# Reading an antibody interface on a DUF4160 protein

An arginine stands on a strand of the target, meeting both an acidic and a greasy side chain of the starting antibody. The target is a DUF4160 domain-containing protein from Burkholderiales, and the binder is an antibody Fv.

Target: MKPKIAWVILNMPAVLPPFRAWRIVIYPNDHRPPHVHVLGVEEHARFELLCDLARVKLYSQKGFTLQQLRQLAAYLTRHIGQLCQQWENIHG

Starting design: VH: EVQLVESGGGLVQPGGSLRLSCAASGFNFRENSMHWVRQAPGKGLEWVASIDAYDGDTYYADSVKGRFTISADTSKNTAYLQMNSLRAEDTAVYYCARSSILLTGNPEDDRTYWGQGTLVTVSS VL: DIQMTQSPSSLSASVGDRVTITCRASQDIDDWLAWYQQKPGKAPKLLIYSASNLASGVPSRFSGSRSGTDFTLTISSLQPEDFATYYCQQGYIVSSVLTFGQGTKVEIK

Structure prediction before any mutation:
């Protein structure tokens, strides 16, 4: 049996396909400003969704390299319209 | 091309006030942080204050907290430094600088761009 | 707060010498470090960004490297125009707080 927290994370609906091995999620209990979480085994990042600019801003991270964060930011930006809509569907 | 033009420096007595301006062009102002960095005569570079032009969050060095206020007017692409209760030790060249709040695929977007500076002299 | 410890404070060197300047960060800052050159009466000029990337128009005799929290600027063969003061600067991940080393003055021997 996996630990309860790991099992919950694995069953939480992702808002995008995983990027590499990292899951992209929006937590239902989060507060504004709009943001997404990127989750790996030991990695975590929060990116703010600057929906009016169609860009993402790194808010915090642990465990990622700068190159990985640039790749994540590019991936999230390509899907920014979908992410902003999903944030509003969940929290709006 | 990125341009930053500082203005508003000059001679002022201790206890006085000045407002510095940094007119910016050549980039999307709201995708950037704006910074003030000063250099006293014969001394090194000292960060003074920063503002995130997207959300308006401000940050100050301890040496200026309560006396200096950074602000931005996005409609004019201009950052400001309101300096109150000036002291002799505030005498310096004040540089405006900008850095991106975004991660792009281009590492050159990490670099800080600088203006040419404006001199503030606080003297009796 | 992150502290940057730059060494040496000054050095004397001859044209053609290999010069190294170091900065140590008080905590992990990844590759988020820049090197600047400043001549009297001028604004700082960017040399190296993201620890090791040469800025446009900067001669290839300048290079930067990182080992953990230790960063090095190297001038492989010092030229007359390289006598200046050098600063490291950190801004960890789109930081709005900047921190500078105290500077290294490179003087002619």
């Amino acid at each position: 049996m996996k630990p309860k927290i790991a099992w919950v994370i694995l069953n939480m609906p992702a808002v995008l396909p995983p990027f590499r091995a990292w899951r992209i999620v929006i937590y239902p209990n989060d507060h504004r400003p709009p943001h997404v979480h990127v989750l790996g085994v030991e990695e975590h990042a929060r990116f703010e969704l600057l929906c009016d600019l169609a860009r993402v801003k790194l808010y915090s991270q642990k465990g990622f390299t700068l190159q990985q964060l640039r790749q994540l930011a590019a991936y999230l930006t390509r899907h920014i319209g979908q992410l902003c809509q999903q944030w509003e569907n969940i929290h709006g | 091309e990125v341009q930053l033009v500082e203005s508003g420096g000059g001679l002022v007595q201790p206890g006085g006030s000045l407002r510095l301006s940094c007119a910016a062009s050549g980039f999307n102002f709201r995708e950037n942080s704006m910074h003030w960095v000063r250099q006293a005569p014969g001394k090194g570079l000292e960060w003074v204050a920063s503002i995130d032009a997207y959300d308006g969050d401000t940050y100050y060095a301890d040496s200026v907290k309560g006396r200096f206020t950074i602000s931005a007017d996005t409609s004019k692409n201009t950052a400001y430094l309101q300096m109150n209760s000036l002291r002799a030790e505030d005498t310096a060249v004040y540089y405006c600088a900008r850095s991106s709040i975004l991660l792009t695929g281009n590492p050159e977007d990490d670099r800080t761009y600088w203006g040419q500076g404006t001199l503030v002299t606080v003297s009796s | 707060d992150i502290q940057m410890t730059q060494s040496p404070s000054s050095l004397s060197a001859s044209v053609g010498d290999r010069v190294t300047i170091t900065c140590r960060a008080s905590q992990d800052i990844d590759d988020w470090l820049a090197w600047y050159q400043q001549k009297p009466g001028k604004a700082p000029k960017l040399l190296i960004y993201s620890a090791s990337n040469l800025a446009s128009g900067v001669p290839s005799r300048f290079s930067g490297s990182r080992s953990g929290t230790d960063f090095t600027l190297t001038i492989s063969s010092l030229q007359p125009e390289d006598f200046a003061t050098y600063y490291c600067q950190q801004g960890y991940i789109v930081s709005s707080v900047l921190t500078f080393g105290q500077g290294t003055k490179v003087e002619i021997k």

The structures are computed rather than measured, and whether a swap strengthens, weakens or maintains binding is likewise a computational prediction. Each chain is numbered sequentially, and antibody residues are labelled heavy or light. Each mutant is built on and compared with the best design so far, called the template.

## Mutant 1

Q: Heavy Leu102 in CDR-H3 rests against target Arg55, and light Ile93 in CDR-L3 grazes target Leu58. What does heavy Leu102Phe/light Ile93Lys do?

A: The pair scores above the starting design and becomes the template. Heavy Phe102 reaches target Leu50 and Val56 as well as Arg55, heavy Ile101 now meets target Lys57, and light Lys93 has no steady contact. The ring plausibly covers the strands better, though this mutant alone cannot separate the swaps.

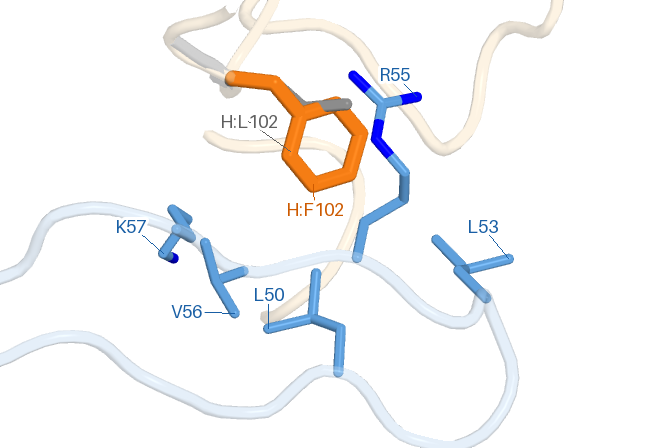
Heavy Leu102Phe is shown with target Leu50, Arg55 and Val56, the old side chain gray, the new one orange and the target's residues blue. In every panel, a dashed line is a polar contact in that particular model; a bond that most other predictions lack is treated as absent in the text.

## Mutant 2

Q: Heavy Pro107 in CDR-H3 lies against Arg70 on a target helix. How does heavy Pro107Thr fare?

A: It is predicted to be harmless but no gain, so the template stays. Heavy Thr107 makes no lasting contact and heavy Asp110 loses its salt bridge to target Arg70. Light Asp30 now touches target Leu66, which may compensate.

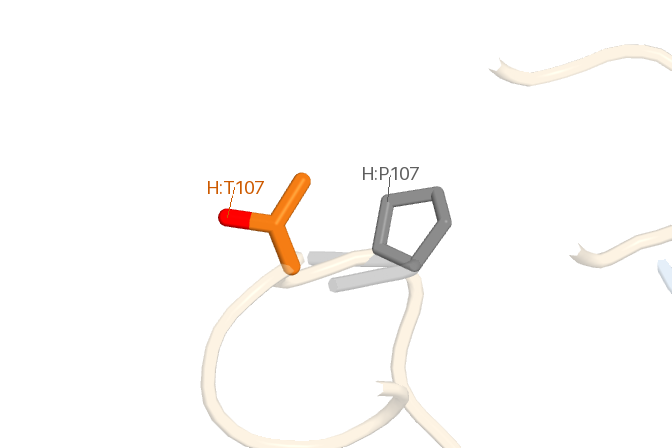
Heavy Pro107Thr is shown with the old binder laid onto the new pose and no target residue near enough to draw.

## Mutant 3

Q: Heavy Asp52 in CDR-H2 forms a salt bridge with target Lys57, while light Asp31 in CDR-L1 brushes target Leu66. What follows from heavy Asp52Ser/light Asp31Asn?

A: The calculation strongly disfavors the pair, and it is dropped. No reliable pose emerges, so new contacts cannot be read. Losing the salt bridge is a reasonable suspect, but either swap could contribute.

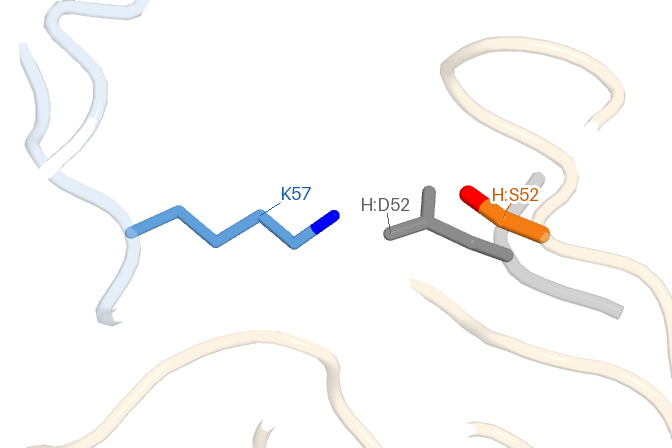
Heavy Asp52Ser is shown with target Lys57.

## Mutant 4

Q: Neither heavy Ala53 in CDR-H2 nor heavy Thr112 in CDR-H3 steadily touches the target. What is the effect of heavy Ala53Gly/Thr112Ile?

A: The pair is predicted to be helpful, and both swaps enter the template. The new residues also stay off the target, so contacts do not explain the gain. An effect on loop shape is possible.

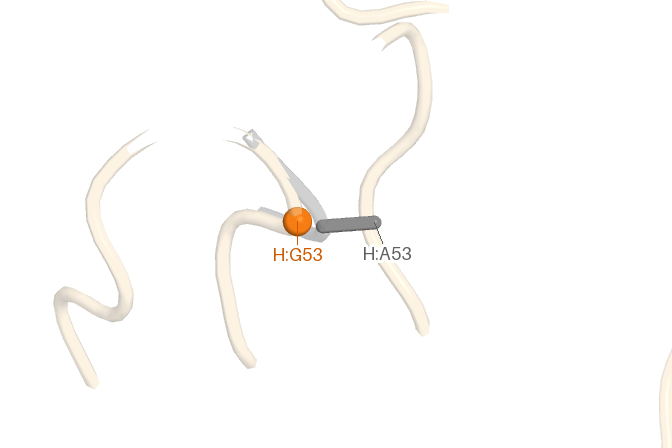
Heavy Ala53Gly is shown with no target residue within drawing range.

## Mutant 5

Q: Heavy Phe102 covers target Leu50, Arg55 and Val56, and heavy Pro107 leans on target Arg70. Where does heavy Phe102Leu/Pro107Asp land?

A: It scores below the template and is set aside. Heavy Leu102 retains only target Arg55. Heavy Asp107 forms a salt bridge with target Arg70, but heavy Thr104 loses its backbone hydrogen bond to that arginine. The new charge pair apparently cannot cover the losses.

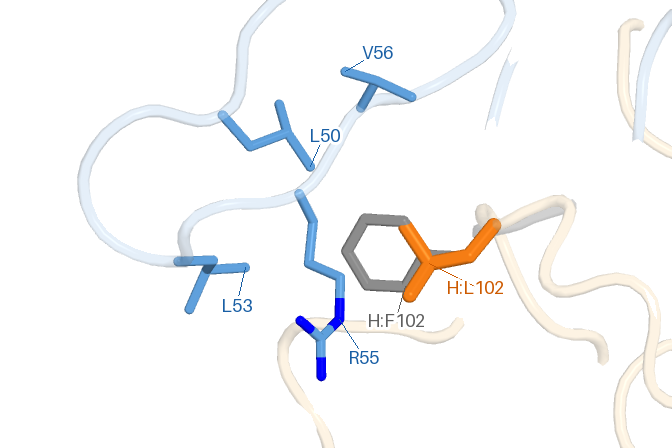
Heavy Phe102Leu is shown with target Leu50, Arg55 and Val56.

## Mutant 6

Q: With heavy Phe102 again on target Leu50, Arg55 and Val56, what does heavy Phe102Leu do alone?

A: It scores far below the template, which is kept. The leucine touches only target Arg55, although heavy Leu103 gains target Ala73. This isolates position 102 and suggests that the flat ring, which suits both hydrocarbon and arginine neighbors, drove much of the gain in mutant 1.

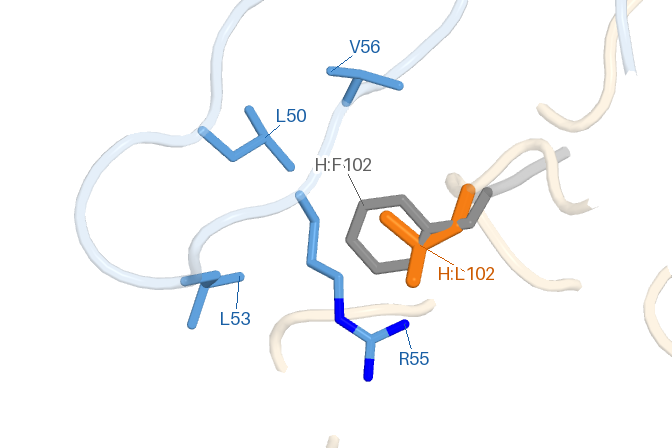
The lone heavy Phe102Leu swap is shown with target Leu50, Arg55 and Val56.

## Mutant 7

Q: Heavy Asp52 pairs with target Lys57, and heavy Thr104 in CDR-H3 makes a backbone hydrogen bond to target Arg70. How is heavy Asp52Tyr/Thr104Asp judged?

A: Predicted to be harmful, it is not adopted. Heavy Asp104 bridges to target Arg55, touches Ala73 and Ala74, and hydrogen-bonds to Thr77. Heavy Tyr52 merely lies against target Lys57, and heavy Asp55 loses its own bridge to that lysine, along with an unfavorable approach to target Glu48. Leaving the lysine without these acidic partners may outweigh the new contacts.

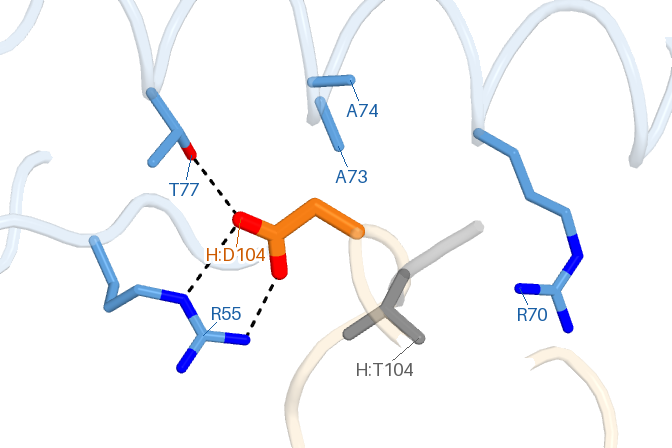
Heavy Thr104Asp is shown with target Arg55, Arg70, Ala73, Ala74 and Thr77.

## Mutant 8

Q: Heavy Tyr54 in CDR-H2 nestles against target Leu50, Asp52 and Leu53, hydrogen-bonding to the aspartate. What comes of heavy Tyr54Phe?

A: This swap is heavily disfavored by the calculation and is discarded. The ring still meets both leucines but no longer engages target Asp52. Since only a hydroxyl is removed, its hydrogen bond is probably important.

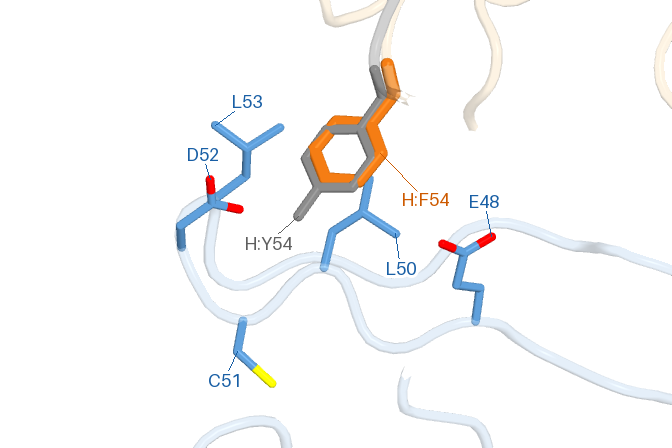
Heavy Tyr54Phe is shown with target Leu50, Asp52 and Leu53.

## Mutant 9

Q: Heavy Arg30 in CDR-H1 forms a salt bridge with Asp52 in a target loop. How does heavy Arg30Phe compare?

A: It scores well below the template, which stands. The phenylalanine only skims target Leu53. A ring offers no charge to pair with target Asp52, which likely explains the drop.

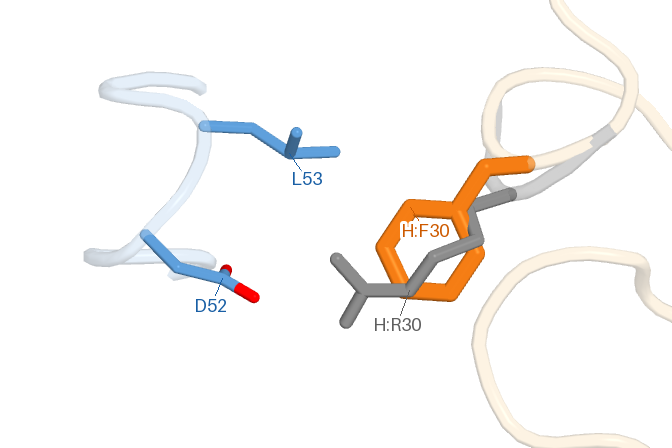
Heavy Arg30Phe is shown with target Asp52 and Leu53.

## Mutant 10

Q: Heavy Phe102 sits over target Leu50, Arg55 and Val56. What happens with heavy Phe102Glu?

A: The swap is predicted to be very harmful and is left behind. The glutamate forms a salt bridge with target Arg55 but gives up Leu50 and Val56, while heavy Ile101 picks up target Leu50. A charge seems a poor substitute for a ring on this partly greasy patch.

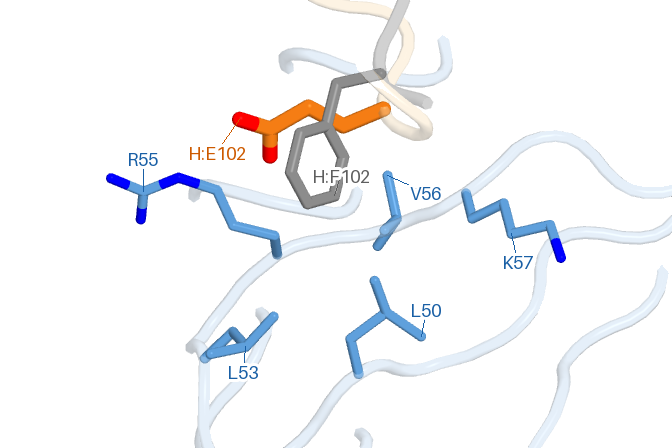
Heavy Phe102Glu is shown with target Leu50, Arg55 and Val56.

## Mutant 11

Q: Heavy Phe102 contacts target Leu50, Arg55 and Val56, and light Val94 in CDR-L3 contacts target Leu58. What about heavy Phe102Leu/light Val94Phe?

A: The calculation places it far below the template, so neither swap is kept. Light Phe94 spreads along the target strand from Leu58 to Gln61. Heavy Leu102 again holds only target Arg55, and heavy Leu103 gains target Ala73. The result resembles mutant 6, so the extra light-chain contact offers no evident rescue.

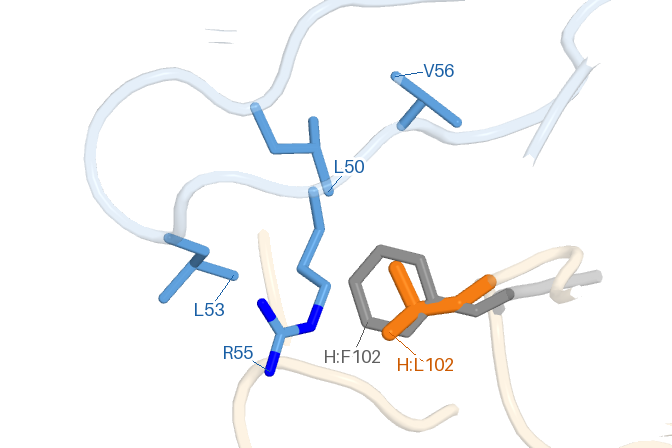
Heavy Phe102Leu from this pair is shown with target Leu50, Arg55 and Val56.

## Mutant 12

Q: Heavy Tyr54 engages target Leu50, Asp52 and Leu53, and heavy Phe102 engages target Leu50, Arg55 and Val56. What is the verdict on heavy Tyr54Met/Phe102Ile?

A: Strongly disfavored by the calculation, it leaves the template unchanged. The complex cannot be modelled with confidence. Removing both rings and the hydroxyl probably strips the patch around target Leu50, but the blame cannot be divided.

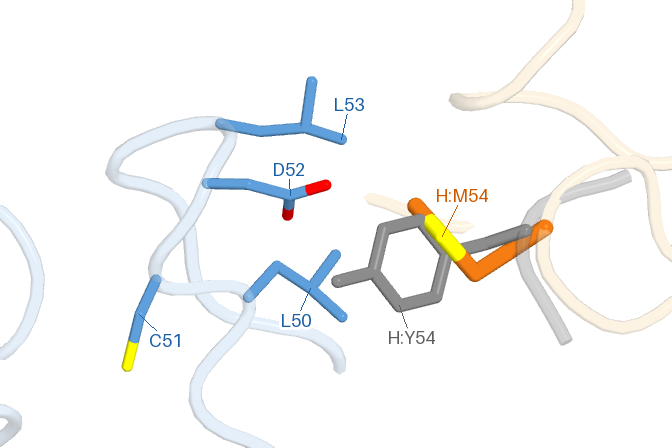
Heavy Tyr54Met is shown with target Leu50, Asp52 and Leu53.

## Mutant 13

Q: Heavy Gly105 in CDR-H3 makes only glancing contact with target Arg70. What does heavy Gly105Leu bring?

A: It scores above the template and takes its place. The leucine lies against target Arg70, Gln71 and Ala74. It likely fills space that glycine leaves open along the helix, where alanine and the carbon stems of polar side chains offer a nonpolar surface.

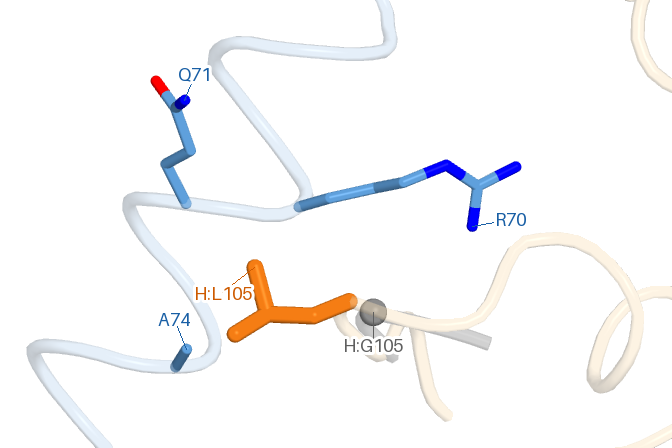
Heavy Gly105Leu is shown with target Arg70, Gln71 and Ala74.

## Mutant 14

Q: Heavy Phe102 still lies across target Leu50, Arg55 and Val56. How does heavy Phe102Tyr perform?

A: It scores about level with the template and is not carried forward. The tyrosine steadily touches only target Arg55, and light Asp30 gains contact with target Leu66. Leucine at heavy 102 has the same partner yet fares much worse, so an aromatic face against the arginine may matter more than reaching target Leu50 and Val56.

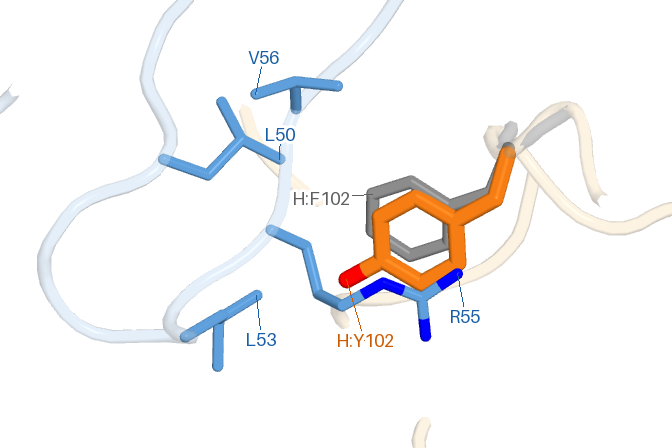
Heavy Phe102Tyr is shown with target Leu50, Arg55 and Val56.

## Mutant 15

Q: Heavy Phe102 meets target Leu50, Arg55 and Val56, while light Ser50 in CDR-L2 hydrogen-bonds to target Arg70. What results from heavy Phe102Trp/light Ser50Tyr?

A: A large predicted loss keeps this pair out of the template. Heavy Trp102 adds target Leu53 and Lys57 to its contacts, and light Tyr50 trades the hydrogen bond for contact with target Leu66. Crowding or the lost bond could be responsible, and neither swap is tested alone.

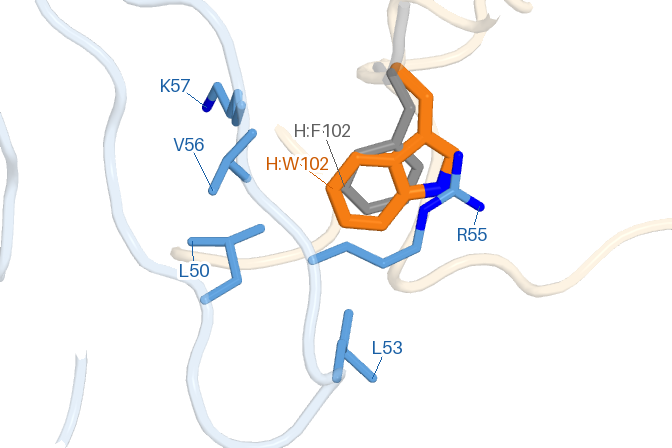
Heavy Phe102Trp is shown with target Leu50, Leu53, Arg55, Val56 and Lys57.

## Mutant 16

Q: Light Val94 rests on target Leu58 and Ser60. What does light Val94Asn do?

A: The calculation finds little difference, and the template is retained. The asparagine has no stable contact, and light Ser50 loses its hydrogen bond to target Arg70. Both interactions therefore look dispensable here.

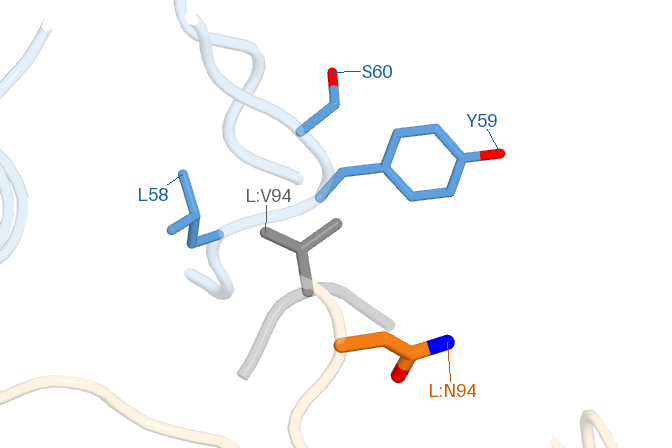
Light Val94Asn is shown with target Leu58, Tyr59 and Ser60.

## The resulting design

The best design is mutant 13, which carries heavy Ala53Gly/Leu102Phe/Gly105Leu/Thr112Ile and light Ile93Lys. It scores far above the start, with a confidently predicted interface.

Final design: VH: EVQLVESGGGLVQPGGSLRLSCAASGFNFRENSMHWVRQAPGKGLEWVASIDGYDGDTYYADSVKGRFTISADTSKNTAYLQMNSLRAEDTAVYYCARSSIFLTLNPEDDRIYWGQGTLVTVSS VL: DIQMTQSPSSLSASVGDRVTITCRASQDIDDWLAWYQQKPGKAPKLLIYSASNLASGVPSRFSGSRSGTDFTLTISSLQPEDFATYYCQQGYKVSSVLTFGQGTKVEIK

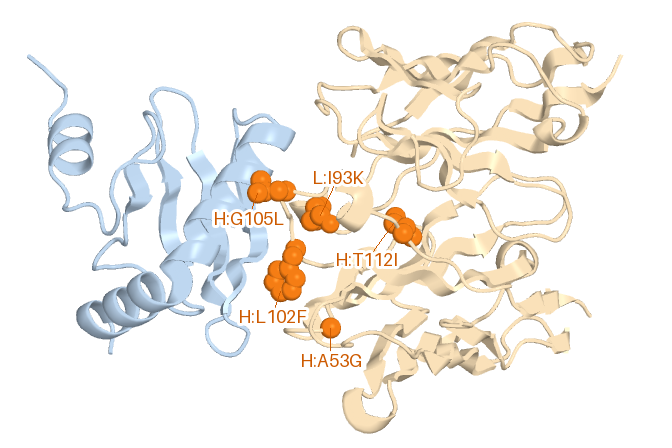
The whole final complex is shown with the target pale blue, the binder pale orange and the side chains that differ from the start as orange spheres.

## What this target wants

The predictions favor an aromatic ring at heavy 102 against target Arg55, either phenylalanine or tyrosine. At target Asp52, they favor a positive charge from heavy Arg30 and a hydroxyl-bearing ring from heavy Tyr54. A leucine at heavy 105 suits the helix around target Arg70, Gln71 and Ala74. Acidic partners for target Lys57, heavy Asp52 and Asp55, also appear useful, though that evidence comes only from paired swaps.

Heavy 107 and light 94 each tolerate a small polar residue. The calculations argue against leucine or glutamate at heavy 102, against removing the polar partners of target Asp52, and against assuming that added bulk or a new salt bridge will raise predicted binding.